# Fitting a nanobody to the helix and strand of a FeoA protein

The site on this FeoA family protein from Thermodesulfobacteriota poses a mixed chemical problem. Leucine and isoleucine side chains lie between a helix and a β-strand, bordered by arginine, glutamates and threonines. A binder has to cover the greasy surface while accommodating the charges and hydrogen-bonding groups beside it.

Target sequence: MSGVCLRHIPSNGSCTIREVRAEGELGHRIRELGLIPGARLSIVGRAPLRDPVAIRVRDYTLTLRNSEADYIFVDVVDGNTIEADRD

Starting nanobody: QVQLVESGGGLVQAGGSLRLSCAASRRISSFGEMAWFRQAPGKEREFVAKIVVALGVTTYGDSVKGRFTISRDKGKNTVYLQMDSLKPEDTAVYYCAAAKEVGLFPEEEDFDYWGQGTQVTVSS

Structure prediction before any mutation:
Amino acid sequence: MSGVCLRHIPSNGSCTIREVRAEGELGHRIRELGLIPGARLSIVGRAPLRDPVAIRVRDYTLTLRNSEADYIFVDVVDGNTIEADRD
Amino acid sequence: QVQLVESGGGLVQAGGSLRLSCAASRRISSFGEMAWFRQAPGKEREFVAKIVVALGVTTYGDSVKGRFTISRDKGKNTVYLQMDSLKPEDTAVYYCAAAKEVGLFPEEEDFDYWGQGTQVTVSS
Repeated sequence: MSGVCLRHIPSNGSCTIREVRAEGELGHRIRELGLIPGARLSIVGRAPLRDPVAIRVRDYTLTLRNSEADYIFVDVVDGNTIEADRD
Repeated sequence: QVQLVESGGGLVQAGGSLRLSCAASRRISSFGEMAWFRQAPGKEREFVAKIVVALGVTTYGDSVKGRFTISRDKGKNTVYLQMDSLKPEDTAVYYCAAAKEVGLFPEEEDFDYWGQGTQVTVSS
């Protein structure tokens, strides 16, 4: 597995947070919303002409600007992503 | 179509308390977050408080921390703002707002639905 910046995960990709590099208020808010190492998320969509990415985290959808997403590093869920589409 | 209706505003003495309510025309669980903003005459609209509906996580503006409490009741499709230790500078029209998705920081432009507002006047 390799850690990649959340910004670069394709739409409908599933991943697990490896590390959050944000400090201060930004880091606090990211972690307060449950975005901590081990948390599972998926990419719901990206605005075609706009910055934000929408991610699904448990019971809600969070919109992140790319500048915010750049602090979040994830592990891609290989193999499981392929099989999850079949269920 | 979504409607948000505020109530509970009025005139109160400094040091007093009020509780604002915001009734939604549909289940508030369909929103990512709900919030209160306020606008005093001649000033820009100011963020007061927001709550992430699914999690109950709250965020407050600096000028109201420790005095105001936002809460929600999913069963009644209502969000509340308990305002304690009111000051004359809290005088404003208070607006309820809702967004489909959660944002990290409170930005007025991120909110999709707005109520008509309710007046709060705090006399000295």

All structures and binding outcomes here were computed, and none was measured. Residues are numbered sequentially along each chain, with no antibody numbering scheme.

In the starting model, the nanobody's CDR3 loop paired with the target strand at Thr61 and Thr63 and reached across to the helix carrying Arg29. CDR2 rested against the target's Glu32, Leu33, Asp59 and Tyr60. Each mutant was compared with the parent sequence, meaning the best design up to that point.

## CDR3 between helix and strand

With arginine in place of the nanobody's Leu104, computed binding went down sharply. The leucine had nestled among the target's Ile30, Leu62, Leu64 and Glu68, with its backbone hydrogen-bonded to Arg29. The mutant could not be placed reliably, so its contacts are unknown, but a charge was probably a poor fit for this largely nonpolar pocket.

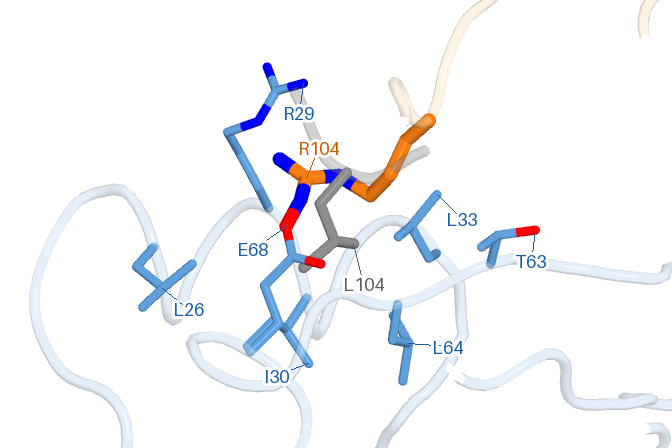
Arginine in place of Leu104 near Ile30, Leu64 and Glu68, with the old side chain gray, the new one orange and target residues blue. Only one of the repeated predictions is pictured each time, with dashes for its possible hydrogen bonds; only those that persist from model to model count as bonds in the text.

Aspartate in place of Glu101 was predicted to be neutral. Both acids lay against the target's Thr61 and hydrogen-bonded to Thr63, so shortening the side chain apparently cost little. The parent sequence kept glutamate.

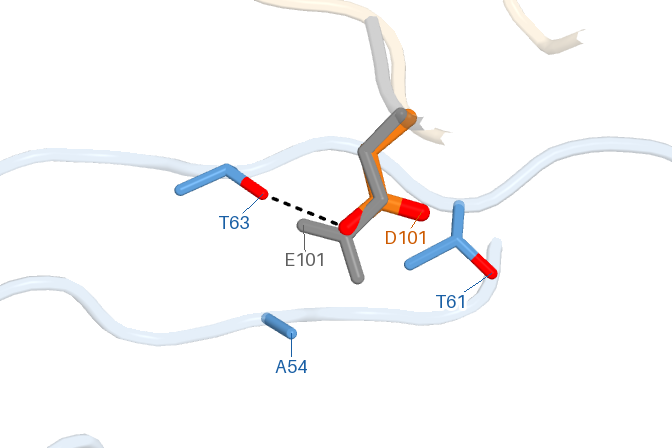
Aspartate in place of Glu101, with target residues Thr61 and Thr63.

## The CDR2 flank and the strand's threonines

Isoleucine in place of Val57, in CDR2, was expected to hurt. Like valine, it touched Glu32 and Leu33 on the target helix. The contacts did not explain why an extra carbon was unwelcome.

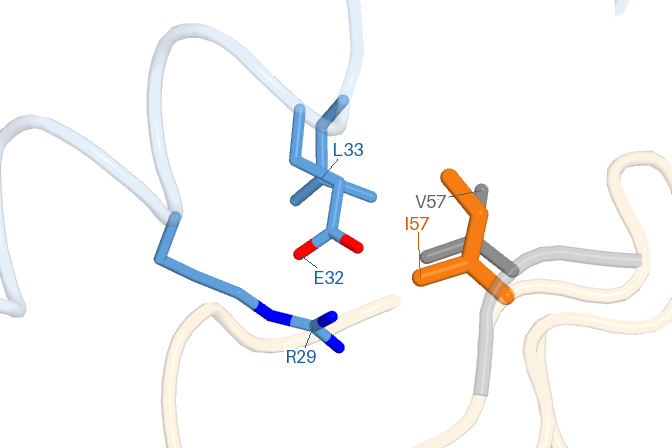
Isoleucine in place of Val57, with target residues Glu32 and Leu33.

Combining isoleucine in place of Val57 with aspartate in place of Glu101 was predicted to impair binding. Asp101 preserved the threonine contacts, but the nanobody's Ile57 and Leu55 both lost touch with the target's Leu33. The result was consistent with the two single substitutions.

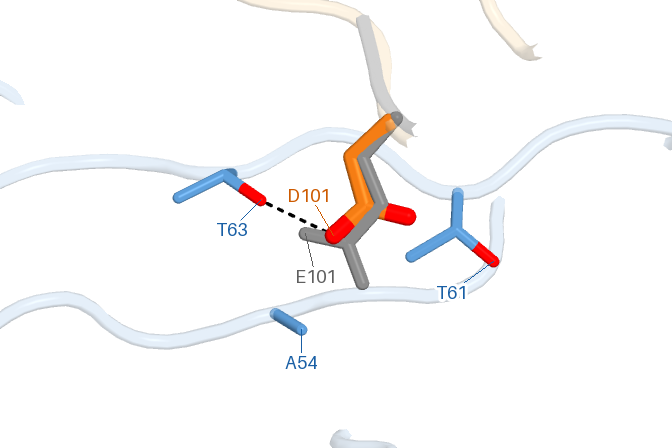
Aspartate in place of Glu101 in the double mutant, with target residues Thr61 and Thr63.

Histidine in place of Glu101 was predicted to be beneficial. It too leaned on the target's Thr61 and hydrogen-bonded to Thr63, leaving no new contact to account for the gain. Perhaps a mostly uncharged ring suited the threonines better than a carboxylate, which is costly to strip of water. This mutant became the parent sequence.

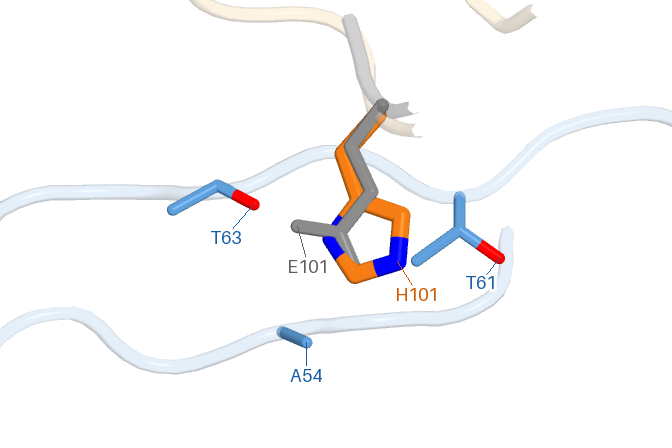
Histidine in place of Glu101, with target residues Thr61 and Thr63.

## Around the target's Arg29 and Glu32

The next mutant carried aspartate in place of Val57 and asparagine in place of Asp110, and its computed binding dropped steeply. Asp57 formed a salt bridge with the target's Arg29, but gave up valine's nonpolar contacts and sat near the similarly negative Glu32. Asn110 grazed the target's Thr63, where aspartate had made no lasting contact, and the nanobody's Glu107 paired with the target's Arg65. The new salt bridges evidently did not compensate, though neither substitution could be blamed alone.

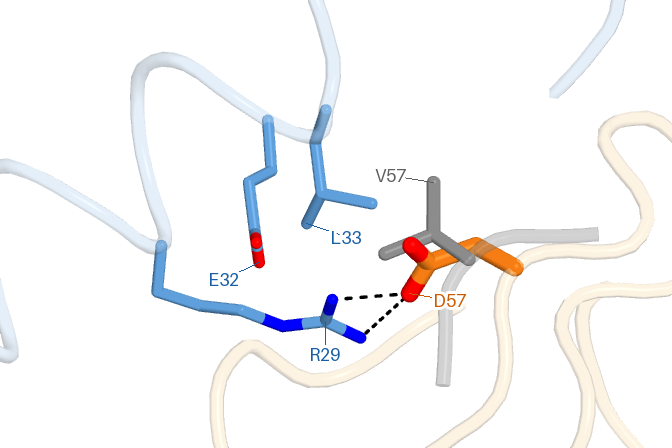
Aspartate in place of Val57, with target residues Arg29, Glu32 and Leu33.

Isoleucine in place of Val57, together with arginine in place of Gly103, was predicted to improve binding greatly. Glycine had only brushed the target's Arg29, Leu62 and Thr63. Arg103 lay against Thr63 and made a backbone hydrogen bond to Arg29, which also gained a salt bridge from the nanobody's Glu33. Ile57 touched Glu32 but no longer Leu33.

Isoleucine's earlier showing pointed toward arginine as the helpful substitution, although arginine was not tested alone in this background. Both joined His101 in the parent sequence.

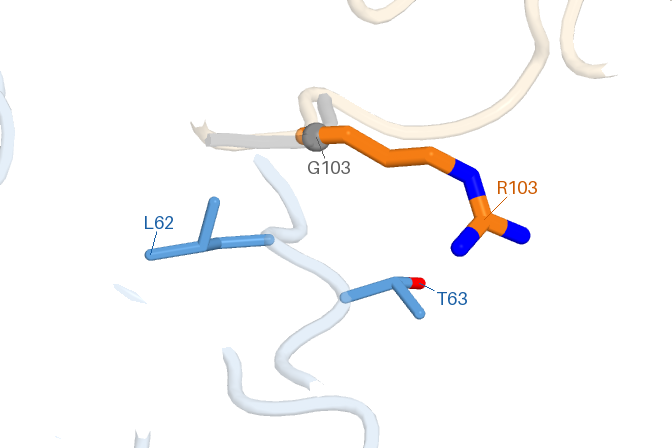
Arginine in place of Gly103, with target residues Leu62 and Thr63.

Serine in place of the nanobody's Lys50 left computed binding about level. Lysine had held a positive charge near the target's Arg29, whereas serine made no consistent contact. The apparent repulsion may have been mild, or offset by nearby acids. Lysine stayed.

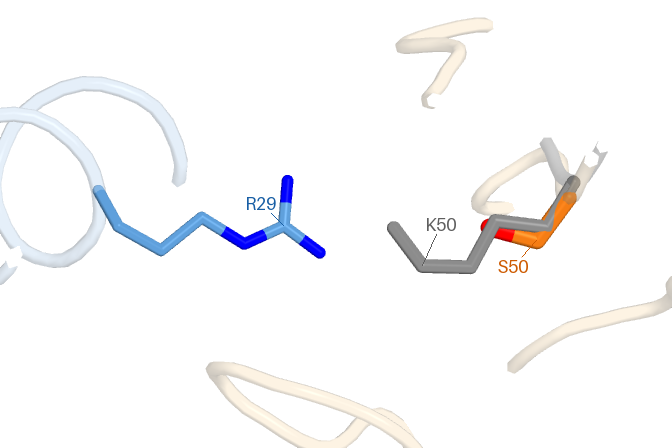
Serine in place of Lys50, with target residue Arg29.

Tryptophan in place of Ile57 was predicted to be strongly deleterious. It kept contact with the target's Glu32 and even added a hydrogen bond to it, but Arg29 lost its links to the nanobody's Glu33 and Arg103. The bulky ring may have shifted the binder, trading a central network for a peripheral bond.

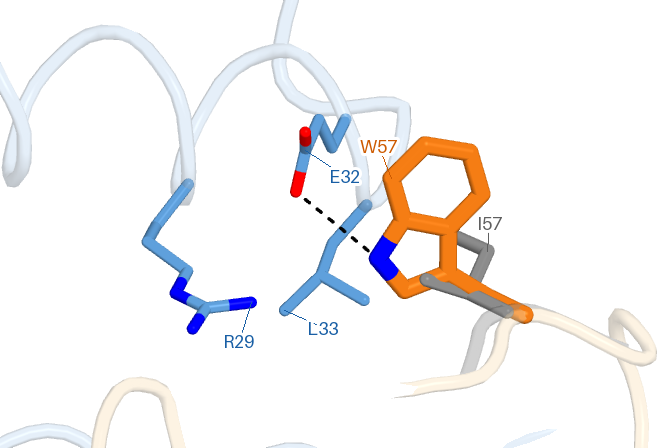
Tryptophan in place of Ile57, with target residues Arg29, Glu32 and Leu33.

## The CDR3 stretch along the strand

Computed binding fell with tyrosine in place of His101 and valine in place of Arg103. Tyrosine covered the target's Thr61 and Thr63 without histidine's hydrogen bond. Valine retained the backbone bond to Arg29 but lacked arginine's contact with Thr63. Either loss at that threonine could have mattered.

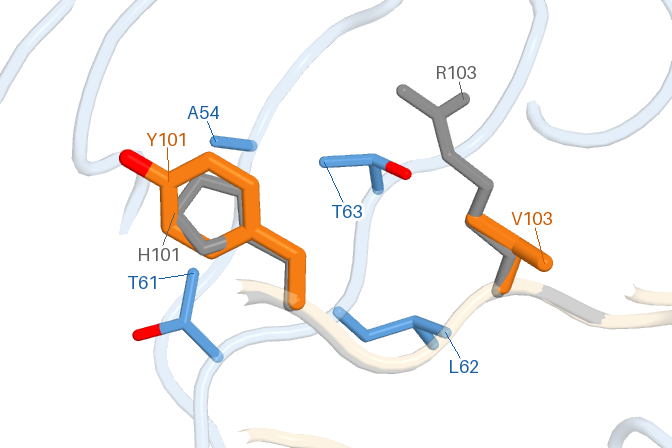
Tyrosine in place of His101 and valine in place of Arg103, with target residues Thr61, Leu62 and Thr63.

Tyrosine in place of Val102, paired with tryptophan in place of Phe105, was expected to hurt badly. Valine had fitted against the target's Leu33, Tyr60 and Leu62 while its backbone bonded to Thr61 and Thr63. Phenylalanine had covered Glu25, Leu26 and Arg29 on the helix. No dependable complex emerged for the mutant. Crowding is plausible, since both side chains grew, but their effects could not be separated.

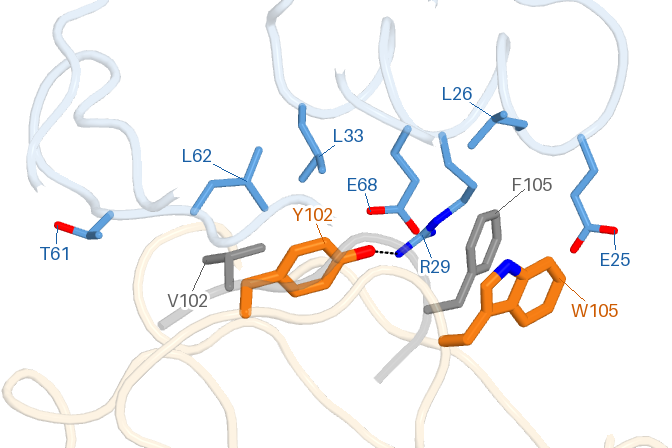
Tyrosine in place of Val102 and tryptophan in place of Phe105, with target residues including Leu26, Arg29, Leu33 and Leu62.

Serine in place of Arg103 sent computed binding far down. Much like the original glycine, serine only skimmed the target's Arg29, Leu62 and Thr63, and the backbone bond to Arg29 disappeared. This single substitution showed that arginine mattered to the prediction. Since valine had also supported that bond, a more substantial side chain may help position the loop, whether or not it is charged.

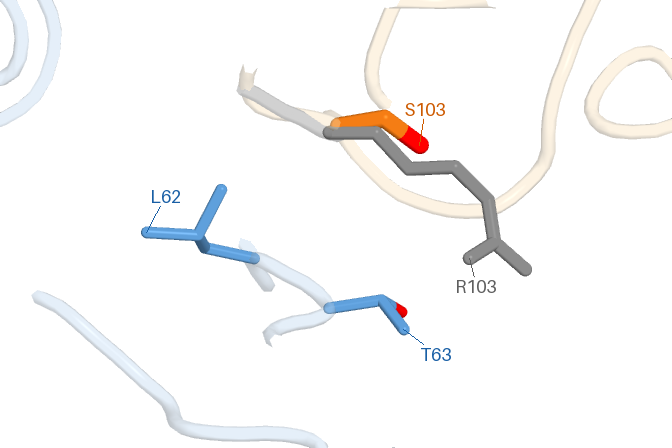
Serine in place of Arg103, with target residues Leu62 and Thr63.

## CDR2 beside the target's Tyr60

Glycine in place of the nanobody's Ala54 was predicted to impair binding. In the parent sequence, alanine touched the target's Tyr60, while glycine made no persistent contact. Losing that methyl group probably removed useful packing and may have loosened the loop.

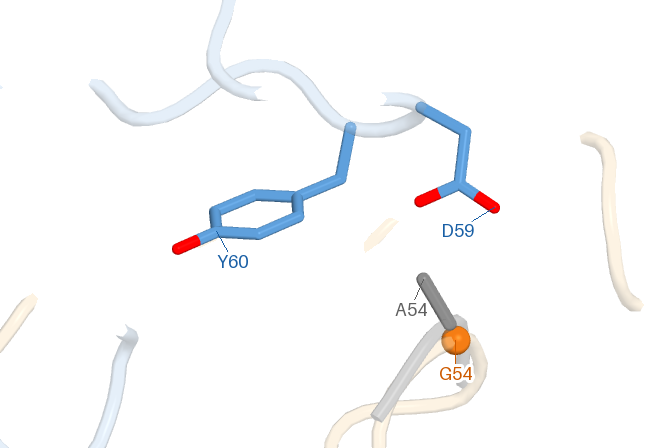
Glycine in place of the nanobody's Ala54, with target residues Asp59 and Tyr60.

Arginine in place of Leu55 and proline in place of Ile57 were together predicted to be highly deleterious. Arg55 kept leucine's contact with the target's Tyr60 but lost Leu33, and its salt bridge to Asp59 brought it near the positive Arg58. Pro57 touched Leu33 instead of Glu32. The nanobody's Ala54 also left Tyr60, and its Glu33 and Arg103 released Arg29. Such widespread losses suggested that the binder had shifted, through either substitution or both.

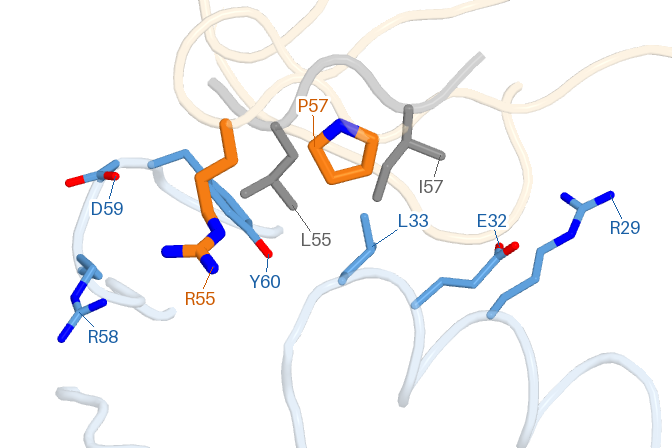
Arginine in place of Leu55 and proline in place of Ile57, with target residues including Leu33, Arg58, Asp59 and Tyr60.

## The nonpolar groove and its margins

Serine in place of Val102 was expected to hurt considerably. The backbone bonds to the target's Thr61 and Thr63 survived, as did contact with Tyr60 and Leu62. However, serine did not reach Leu33, and the neighbouring Arg103 lost its bond to the target's Arg29. Strand pairing alone seemed insufficient without a nonpolar side chain filling the space beside it.

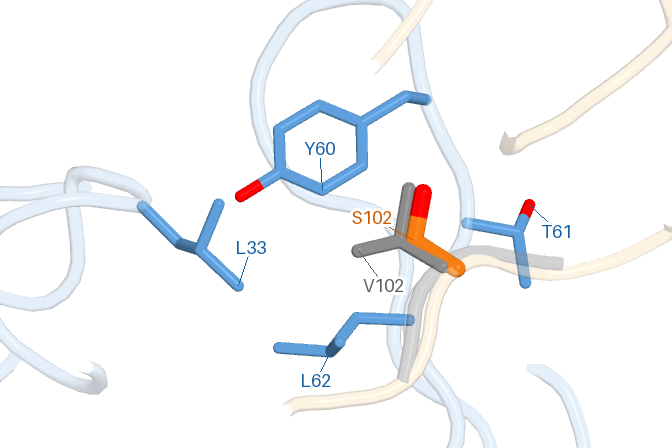
Serine in place of Val102, with target residues Leu33, Tyr60, Thr61 and Leu62.

With tyrosine in place of the nanobody's Ala54 and glutamine in place of Leu104, computed binding declined heavily. The mutant's placement was too uncertain to assign contacts. Glutamine may have been too polar for leucine's pocket around the target's Ile30, Leu62 and Leu64, or tyrosine too large for alanine's spot beside Tyr60.

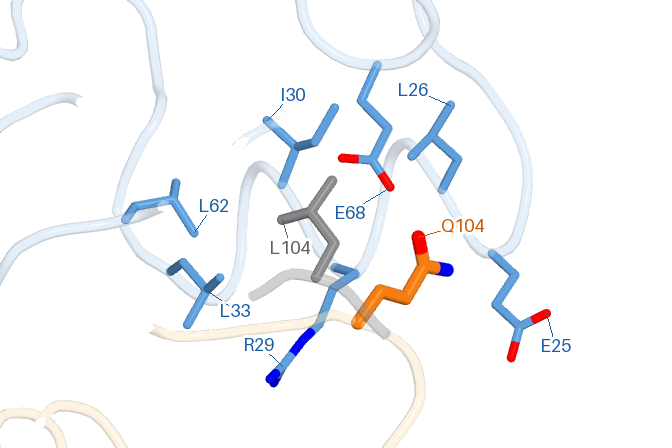
Glutamine in place of Leu104, laid onto the earlier design's pose, with target residues including Ile30, Leu62 and Glu68.

Aspartate in place of the nanobody's Thr59, along with methionine in place of Leu104, was predicted to be neutral. Position 59 had no stable contact before or after. Methionine kept leucine's contacts and backbone bond, and also reached the target's Leu26 and Leu33. A flexible nonpolar chain thus appeared to be tolerated, though the pair brought no gain and was not carried forward.

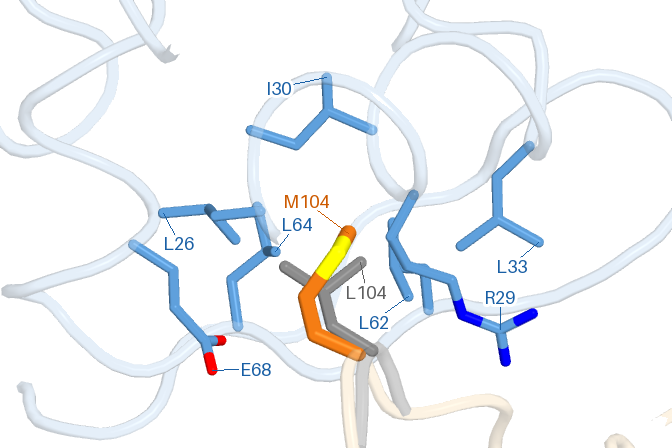
Methionine in place of Leu104, with target residues including Leu26, Ile30, Leu33, Leu62 and Leu64.

## What this target wants from a binder

The best design carried isoleucine in place of Val57, histidine in place of Glu101 and arginine in place of Gly103. Its interface was modelled with confidence, and it was predicted to bind far better than the starting nanobody.

Final nanobody: QVQLVESGGGLVQAGGSLRLSCAASRRISSFGEMAWFRQAPGKEREFVAKIVVALGITTYGDSVKGRFTISRDKGKNTVYLQMDSLKPEDTAVYYCAAAKHVRLFPEEEDFDYWGQGTQVTVSS

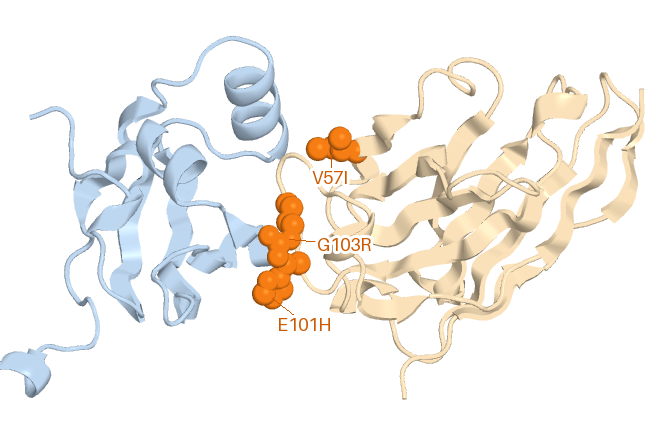
The final complex, with the target pale blue, the nanobody pale orange and side chains that differ from the start shown as orange spheres.

The predictions favor an interface carried by nanobody positions 101 to 105. Position 102 suits a compact nonpolar valine, with its backbone paired to the target strand. Position 104 suits leucine, or apparently methionine, in the pocket formed by the target's Ile30, Leu62 and Leu64. Histidine at 101 and arginine at 103 are favored against Thr63, while Phe105, never varied alone, covers the helix. The target's Arg29 is held by backbone bonds from 103 and 104 and a salt bridge from the nanobody's Glu33.

In CDR2, the predictions favor keeping Ala54 and Leu55 against the target's Tyr60, with a modest aliphatic side chain at 57. Isoleucine there was never shown to beat valine.

They disfavor arginine at 104, serine at 102 or 103, glycine at 54 and tryptophan at 57. They also caution against chasing salt bridges or hydrogen bonds at the rim when these cost nonpolar packing or the network around Arg29.